Target, a zinicin-like metallopeptidase from Actinomycetes: MWSRELANVDFLVEDVPPVPPRAETIPFSRLETEPGGRARIVVYRRPVEIRTKDTDETALLVHETVVEEVANLLGLEPESVDPES

Starting nanobody, numbered sequentially along the chain: QVQLVESGGGLVQAGASLRLSCAASGSISSLDITKGGWYRQAPGKQRELVAAIRMLRGETNYADSVKGRFTISRDRAKNMVYLQMNSLKPEDTAVYYCNFEYYIYDEKQDSWGQGTQVTVSS

Structure prediction before any mutation:
Amino acid sequence: MWSRELANVDFLVEDVPPVPPRAETIPFSRLETEPGGRARIVVYRRPVEIRTKDTDETALLVHETVVEEVANLLGLEPESVDPES
Amino acid sequence: QVQLVESGGGLVQAGASLRLSCAASGSISSLDITKGGWYRQAPGKQRELVAAIRMLRGETNYADSVKGRFTISRDRAKNMVYLQMNSLKPEDTAVYYCNFEYYIYDEKQDSWGQGTQVTVSS
Repeated sequence: MWSRELANVDFLVEDVPPVPPRAETIPFSRLETEPGGRARIVVYRRPVEIRTKDTDETALLVHETVVEEVANLLGLEPESVDPES
Repeated sequence: QVQLVESGGGLVQAGASLRLSCAASGSISSLDITKGGWYRQAPGKQRELVAAIRMLRGETNYADSVKGRFTISRDRAKNMVYLQMNSLKPEDTAVYYCNFEYYIYDEKQDSWGQGTQVTVSS
């Protein structure tokens, strides 16, 4: 359904978020827009790794994180992007 | 910082059922809560694990004494865990405490509820 809308989205990984404010939560990702209408979803490795015990949990947390960013990019609710999650 | 509210305890006869609930409050994201659990402490005994659940995938772990009778579950959207206690025995009499493990930024924390009394009469 969303493959055309996502054709201009790059998915990247960085180790840690930039210097965060004194927030109670840590960002798992960020969304960037680039010239030409392209976007980047950057997932942070450290926050994900410390909260997960194995590869299966990591994959699920990354998936949920990406679904949220795609929903934000498209102006949708997360369940409209991935109703199964 | 994260406050937990337990409910659902009470006095029942052997063989009865009870359902405990625990809600985490505060500005904690469901993605920061890694594990939920129920512990119990009878008078004169050490606090012992009853059941635990990994919040993300729902993997469970039970004490041998409660397997087949108790079921832990969670609702990630509401930051809640539940304990369905069936076929209660007098030996299940204890104060039941919920516990959440979570992260504040990159530091692991945990919180405990105040406890709810479960009394099973023979």

The site combined helical target residues, including Ile50, Arg51, Glu57, Leu61 and Glu64, with loop residues such as Ile26, Phe28 and Lys53. All three of the nanobody's binding loops (CDRs) touched it. Binding was never measured; every structure and effect described here was computed. Each mutant was built on the best design so far, the incumbent, and compared with it.

## Mutant 1

Serine 27 was changed to aspartate, arginine 54 to lysine and tyrosine 105 to phenylalanine. Ser27 had no steady contact, Arg54 formed a salt bridge with target Glu57, and Tyr105 lay against target Pro20 and Ile26. The set was predicted to be harmful. No reliable pose emerged to explain why.

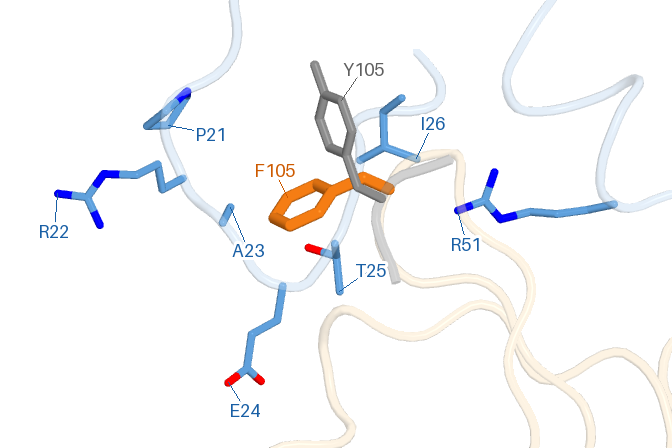
Tyrosine 105 to phenylalanine, overlaid on the incumbent's pose near target Ile26 and Arg51, with the old side chain gray, the new orange and target residues blue. The close-ups each come from a single predicted structure, whose polar contacts are dashed; the text counts only contacts that most of the models share.

## Mutant 2

The mutations were aspartate 32 to tryptophan, arginine 57 to valine and aspartate 106 to tryptophan. Asp32 paired with target Arg51, Arg57 touched target Asp56 and Glu57, and Asp106 grazed target Ile50. A large loss was predicted. The binder could not be placed with confidence, perhaps because bulky rings replaced acids near the target's arginine.

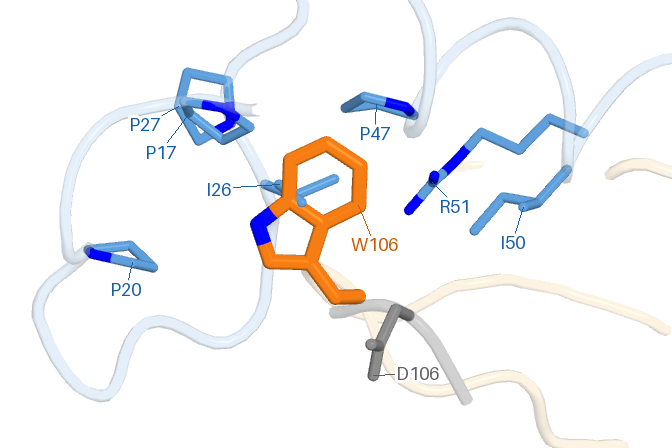
Aspartate 106 to tryptophan, overlaid on the incumbent's pose near target Ile26, Ile50 and Arg51.

## Mutant 3

This mutant changed arginine 57 to serine, glutamate 59 to glutamine and tyrosine 105 to glutamine. Arg57 and Tyr105 sat as before; Glu59 paired with target Lys53 but lay close to target Asp54 and Glu57. The combination was predicted to be beneficial and became the incumbent.

Ser57 hydrogen-bonded to target Glu57, and Gln59 to target Lys53, probably avoiding the repulsion an acid met there. Gln105 bonded to the backbone of target Arg22 and Ala23, while Asp106 gained a salt bridge with target Arg51. No single mutation could be credited.

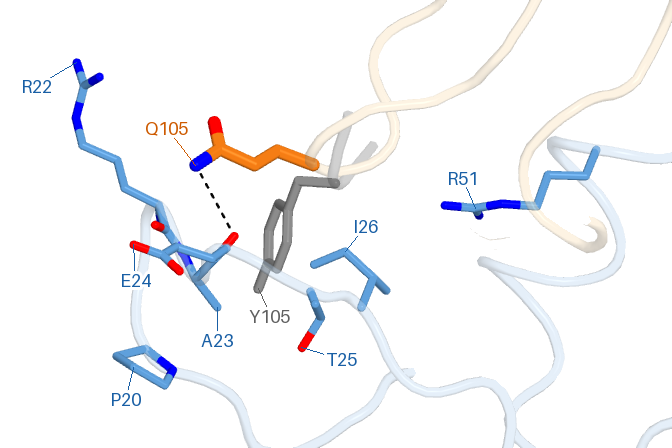
Tyrosine 105 to glutamine beside target Arg22, Ala23 and Ile26.

## Mutant 4

Tyrosine 103, in CDR3, was changed to phenylalanine. It had packed against target Ile50 and Arg51 and hydrogen-bonded to the Ile50 backbone. The mutation was predicted to be neutral and was not kept. Phe103 retained the packing without the bond, suggesting that the ring mattered more than the hydroxyl, although new contacts from Gln105 and Asp106 may have compensated.

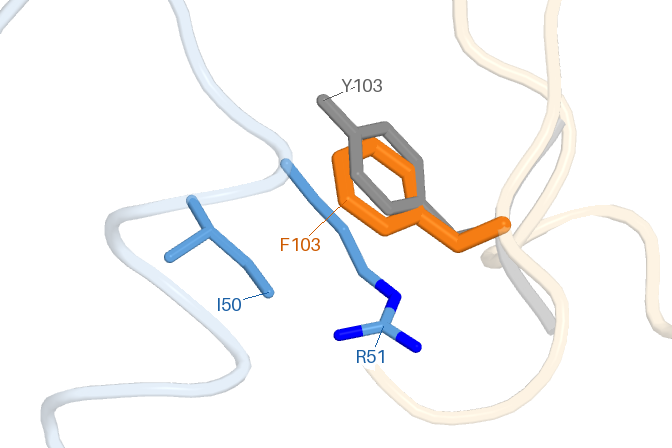
Tyrosine 103 to phenylalanine beside target Ile50 and Arg51.

## Mutant 5

Aspartate 32 went to isoleucine, arginine 54 to lysine and tyrosine 103 to leucine, replacing the partners of target Arg51, Glu57 and Ile50, respectively. The mutant was expected to be a weaker binder. It adopted a different pose, with Ile32 and Leu103 against target Leu60 and Lys54 paired with target Glu68. Removing several anchors together had probably let it slide.

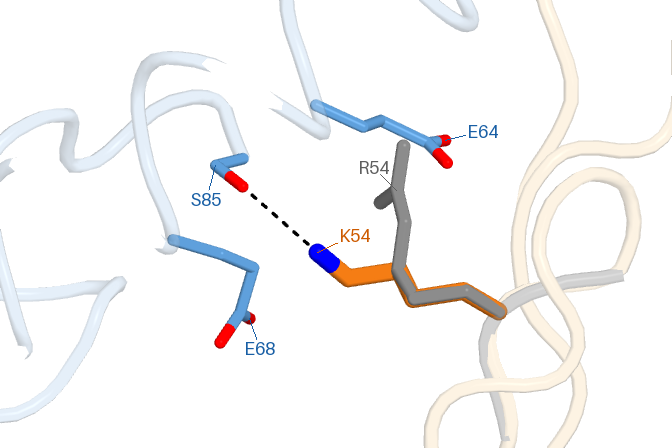
Arginine 54 to lysine near target Glu64 and Glu68, with the old binder overlaid on the new pose.

## Mutant 6

Threonine 34 was changed to methionine, serine 57 to threonine and glutamine 105 to tyrosine. Thr34 rested on target Arg51, Ser57 bonded to target Glu57, and Gln105 held the target's loop backbone. These mutations were expected to hurt. Met34 still touched target Arg51, but the earlier side-chain hydrogen bonds from positions 57 and 105 vanished and Leu56 left target Leu61, plausibly loosening the fit.

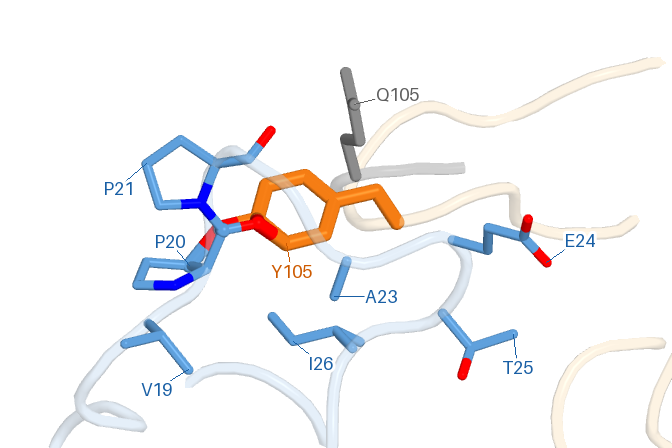
Glutamine 105 to tyrosine beside target Ala23 and Ile26.

## Mutant 7

The mutations were arginine 54 to asparagine, tyrosine 103 to phenylalanine and aspartate 106 to serine. The old residues engaged target Glu57, Ile50 and Arg51, respectively. The set was predicted to be strongly deleterious, and no dependable pose was found. Since Phe103 alone had been tolerated, removal of the charged partners was the likelier cause.

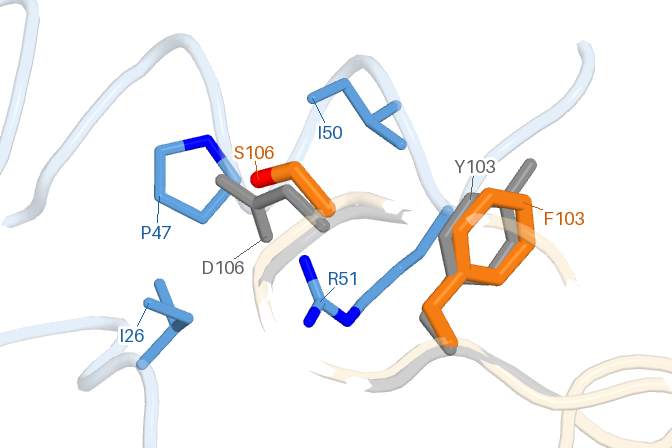
Tyrosine 103 to phenylalanine and aspartate 106 to serine, overlaid on the incumbent's pose near target Ile50 and Arg51.

## Mutant 8

Threonine 34, against target Arg51, was changed to glutamine, alongside serine 57 to threonine and glutamine 105 to tyrosine as in mutant 6. The result was a large predicted loss. Gln34 bonded to the backbone of target Arg51, but Asp106 lost its salt bridge to that residue and its neighboring packing. Glutamine therefore seemed to fit worse than methionine in this background.

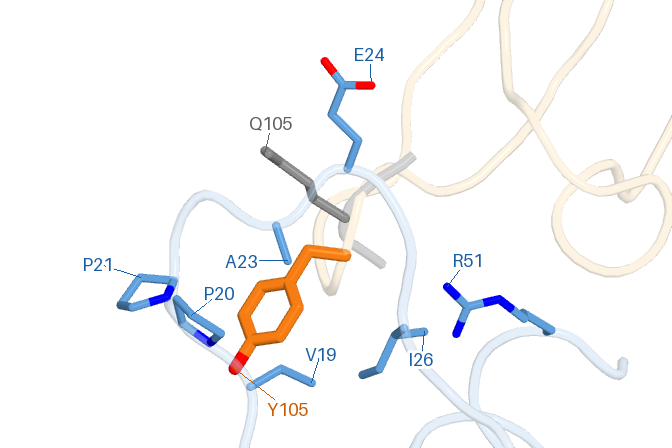
Glutamine 105 to tyrosine beside target Val19, Pro21, Ala23 and Ile26.

## Mutant 9

Leucine 31, in CDR1, was changed to lysine. It had packed against target Phe28, Leu61 and Glu64. The mutation was predicted to be helpful and was carried forward. Lys31 kept those contacts, reached target Thr65 and formed a salt bridge with target Glu68. Its hydrocarbon stem apparently did leucine's job while delivering a positive charge to the acidic helix.

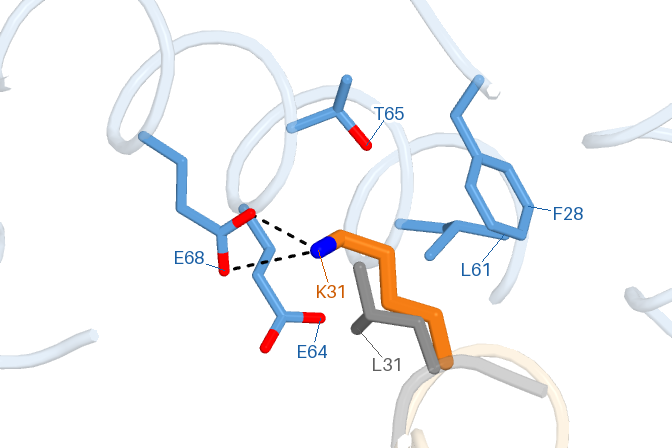
Leucine 31 to lysine among target Phe28, Leu61, Glu64, Thr65 and Glu68.

## Mutant 10

This mutant changed lysine 31 to threonine, tyrosine 103 to leucine and aspartate 106 to glutamine. Lys31 and Asp106 paired with target Glu68 and Arg51, and Tyr103 lay on target Ile50. It was expected to be a much weaker binder. No credible pose remained, possibly because both CDR1 and CDR3 lost their grip.

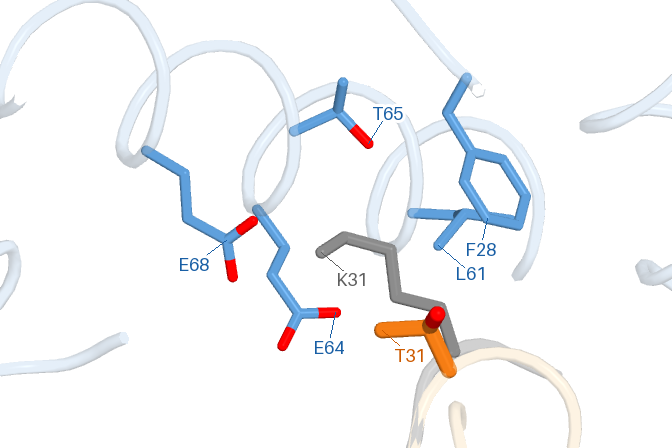
Lysine 31 to threonine, overlaid on the incumbent's pose near target Phe28, Leu61 and Glu68.

## Mutant 11

Lysine 31 went to arginine, aspartate 32 to glutamine and tyrosine 103 to tryptophan. Their partners had included target Glu68, Arg51 and Ile50, respectively. The set was predicted to be very harmful. Arg31 kept the salt bridge and Trp103 the packing, though not the backbone bond. Gln32 left target Arg51 for Thr25, making that broken charge pair a leading suspect.

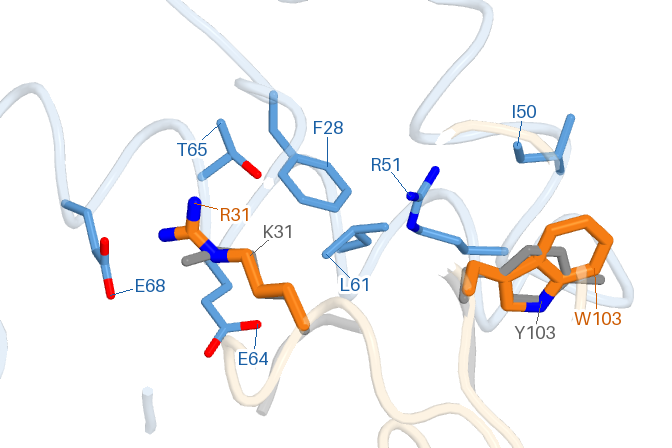
Lysine 31 to arginine and tyrosine 103 to tryptophan, with target Ile50, Arg51 and Glu68.

## Mutant 12

The mutations were aspartate 32 to lysine, threonine 34 to valine and leucine 56 to isoleucine. Asp32 and Thr34 met target Arg51, while Leu56 lay on target Glu57 and Leu61. They were expected to hurt badly. The pose became uncertain, but a lysine facing the target's arginine would plausibly have turned attraction into repulsion.

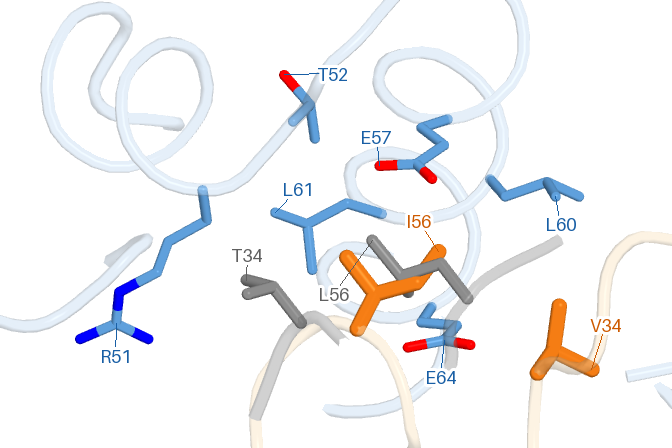
Leucine 56 to isoleucine and threonine 34 to valine, overlaid on the incumbent's pose near target Arg51, Glu57 and Leu61.

## Mutant 13

Lysine 31 was changed to arginine, leucine 56 to tyrosine and glutamine 59 to serine. Lys31 reached target Glu68, Leu56 touched target Glu57 and Leu61, and Gln59 bonded to target Lys53. A loss was predicted. Tyr56 preserved the packing, but Arg31 gave up target Leu61 and paired with Glu64 instead of Glu68. Ser59, probably too short, made no lasting contact.

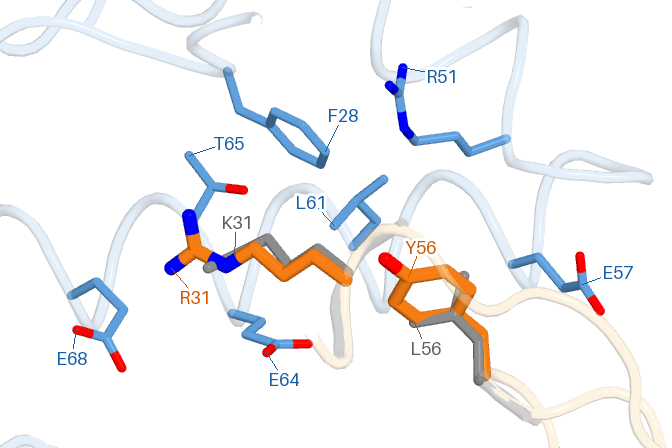
Lysine 31 to arginine and leucine 56 to tyrosine, with target Glu57, Leu61 and Glu64.

## Mutant 14

This mutant changed threonine 34 to serine, leucine 56 to phenylalanine and isoleucine 104 to phenylalanine. Thr34 touched target Arg51, Leu56 touched target Glu57 and Leu61, and Ile104 had no steady partner. The outcome was a predicted gain, and the mutant became the incumbent.

Phe56 extended its packing to target Arg51 and Thr52, perhaps using room freed by Ser34, which only brushed that arginine. Phe104 reached target Glu24. The added packing seemed to outweigh the loss of Ser57's hydrogen bond, though no mutation was tested alone.

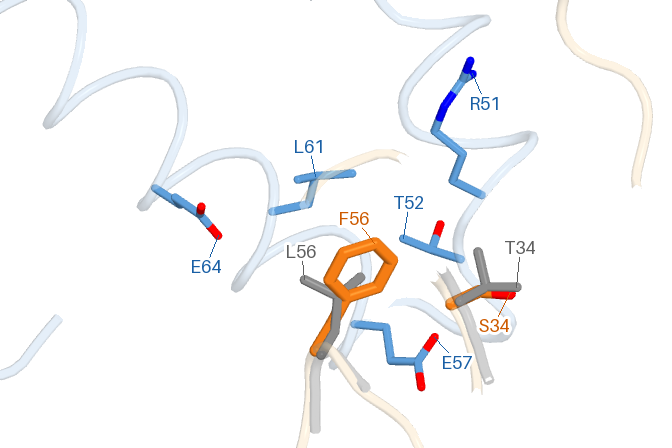
Leucine 56 to phenylalanine and threonine 34 to serine, beside target Arg51, Thr52, Glu57 and Leu61.

## Mutant 15

Glutamine 59 went to lysine, phenylalanine 104 to tyrosine and glutamine 105 to tyrosine. They had contacted target Lys53, Glu24 and Arg22, respectively. The combination was predicted to be deleterious. Lys59 paired with target Asp56 instead, Tyr104 lost steady contact, and Tyr105 exchanged the bond to target Arg22 for contacts with Glu24, Ile26 and Arg51. The new interactions apparently did not replace the old.

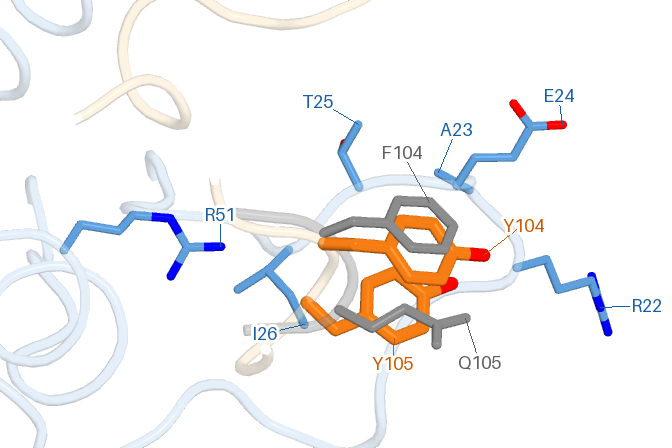
Glutamine 105 and phenylalanine 104, each changed to tyrosine, beside target Arg22, Glu24 and Ile26.

## Mutant 16

Serine 57, in CDR2, was changed to phenylalanine. By then it only skimmed target Glu57 and Leu60. The mutation was expected to hurt. Phe57 packed against both and against target Asp56, but Phe56 left target Arg51 and Gln59 lost its bond to target Lys53. The bulky ring had probably displaced its neighbors.

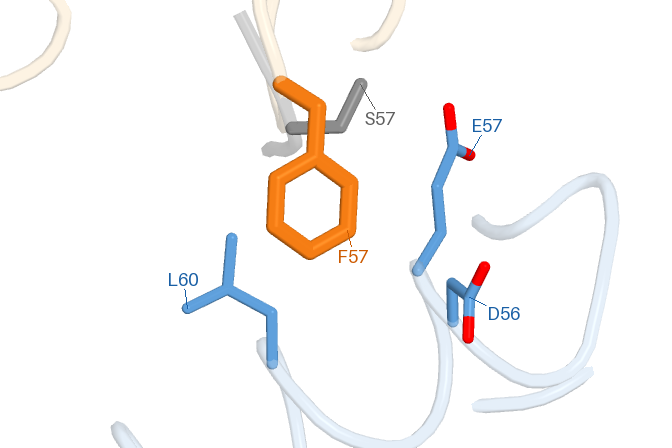
Serine 57 to phenylalanine beside target Asp56, Glu57 and Leu60.

## The final design

Mutant 14 was the best overall, a large predicted gain over the start with a confidently modelled interface. It carried Lys31, Ser34, Phe56, Ser57, Gln59, Phe104 and Gln105.

Final sequence: QVQLVESGGGLVQAGASLRLSCAASGSISSKDISKGGWYRQAPGKQRELVAAIRMFSGQTNYADSVKGRFTISRDRAKNMVYLQMNSLKPEDTAVYYCNFEYYFQDEKQDSWGQGTQVTVSS

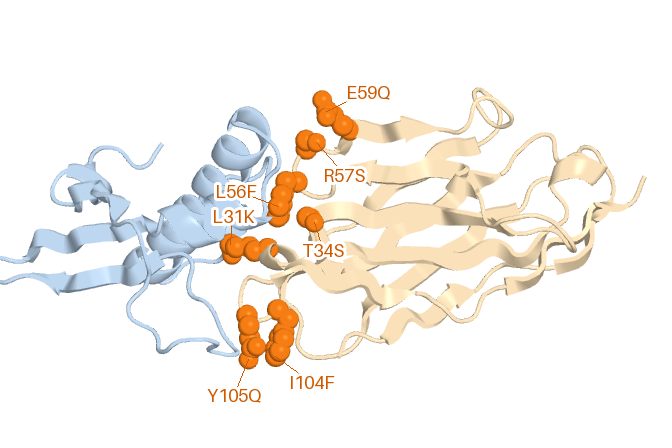
The final complex, with the target pale blue, the binder pale orange and side chains that differ from the start as orange spheres.

The predictions favored surrounding target Arg51 with acids at binder positions 32 and 106 and aromatic rings at 56 and 103. The target's acidic helix suited long, positive side chains: Arg54 for Glu57, framework Arg76 for Glu64, and Lys31 for Glu68, with the lysine's stem covering target Phe28 and Leu61. Glutamines at 59 and 105 suited target Lys53 and the Arg22 backbone, while Phe104 and Glu107 met target Glu24 and Arg22.

The predictions disfavored bulk at 57, long side chains at 34, a return to tyrosine at 105, and replacement of Asp32, Arg54 or Asp106. Most of these preferences were inferred from combined mutations; only the benefit of Lys31, the tolerance of Phe103 and the cost of Phe57 were modelled in isolation.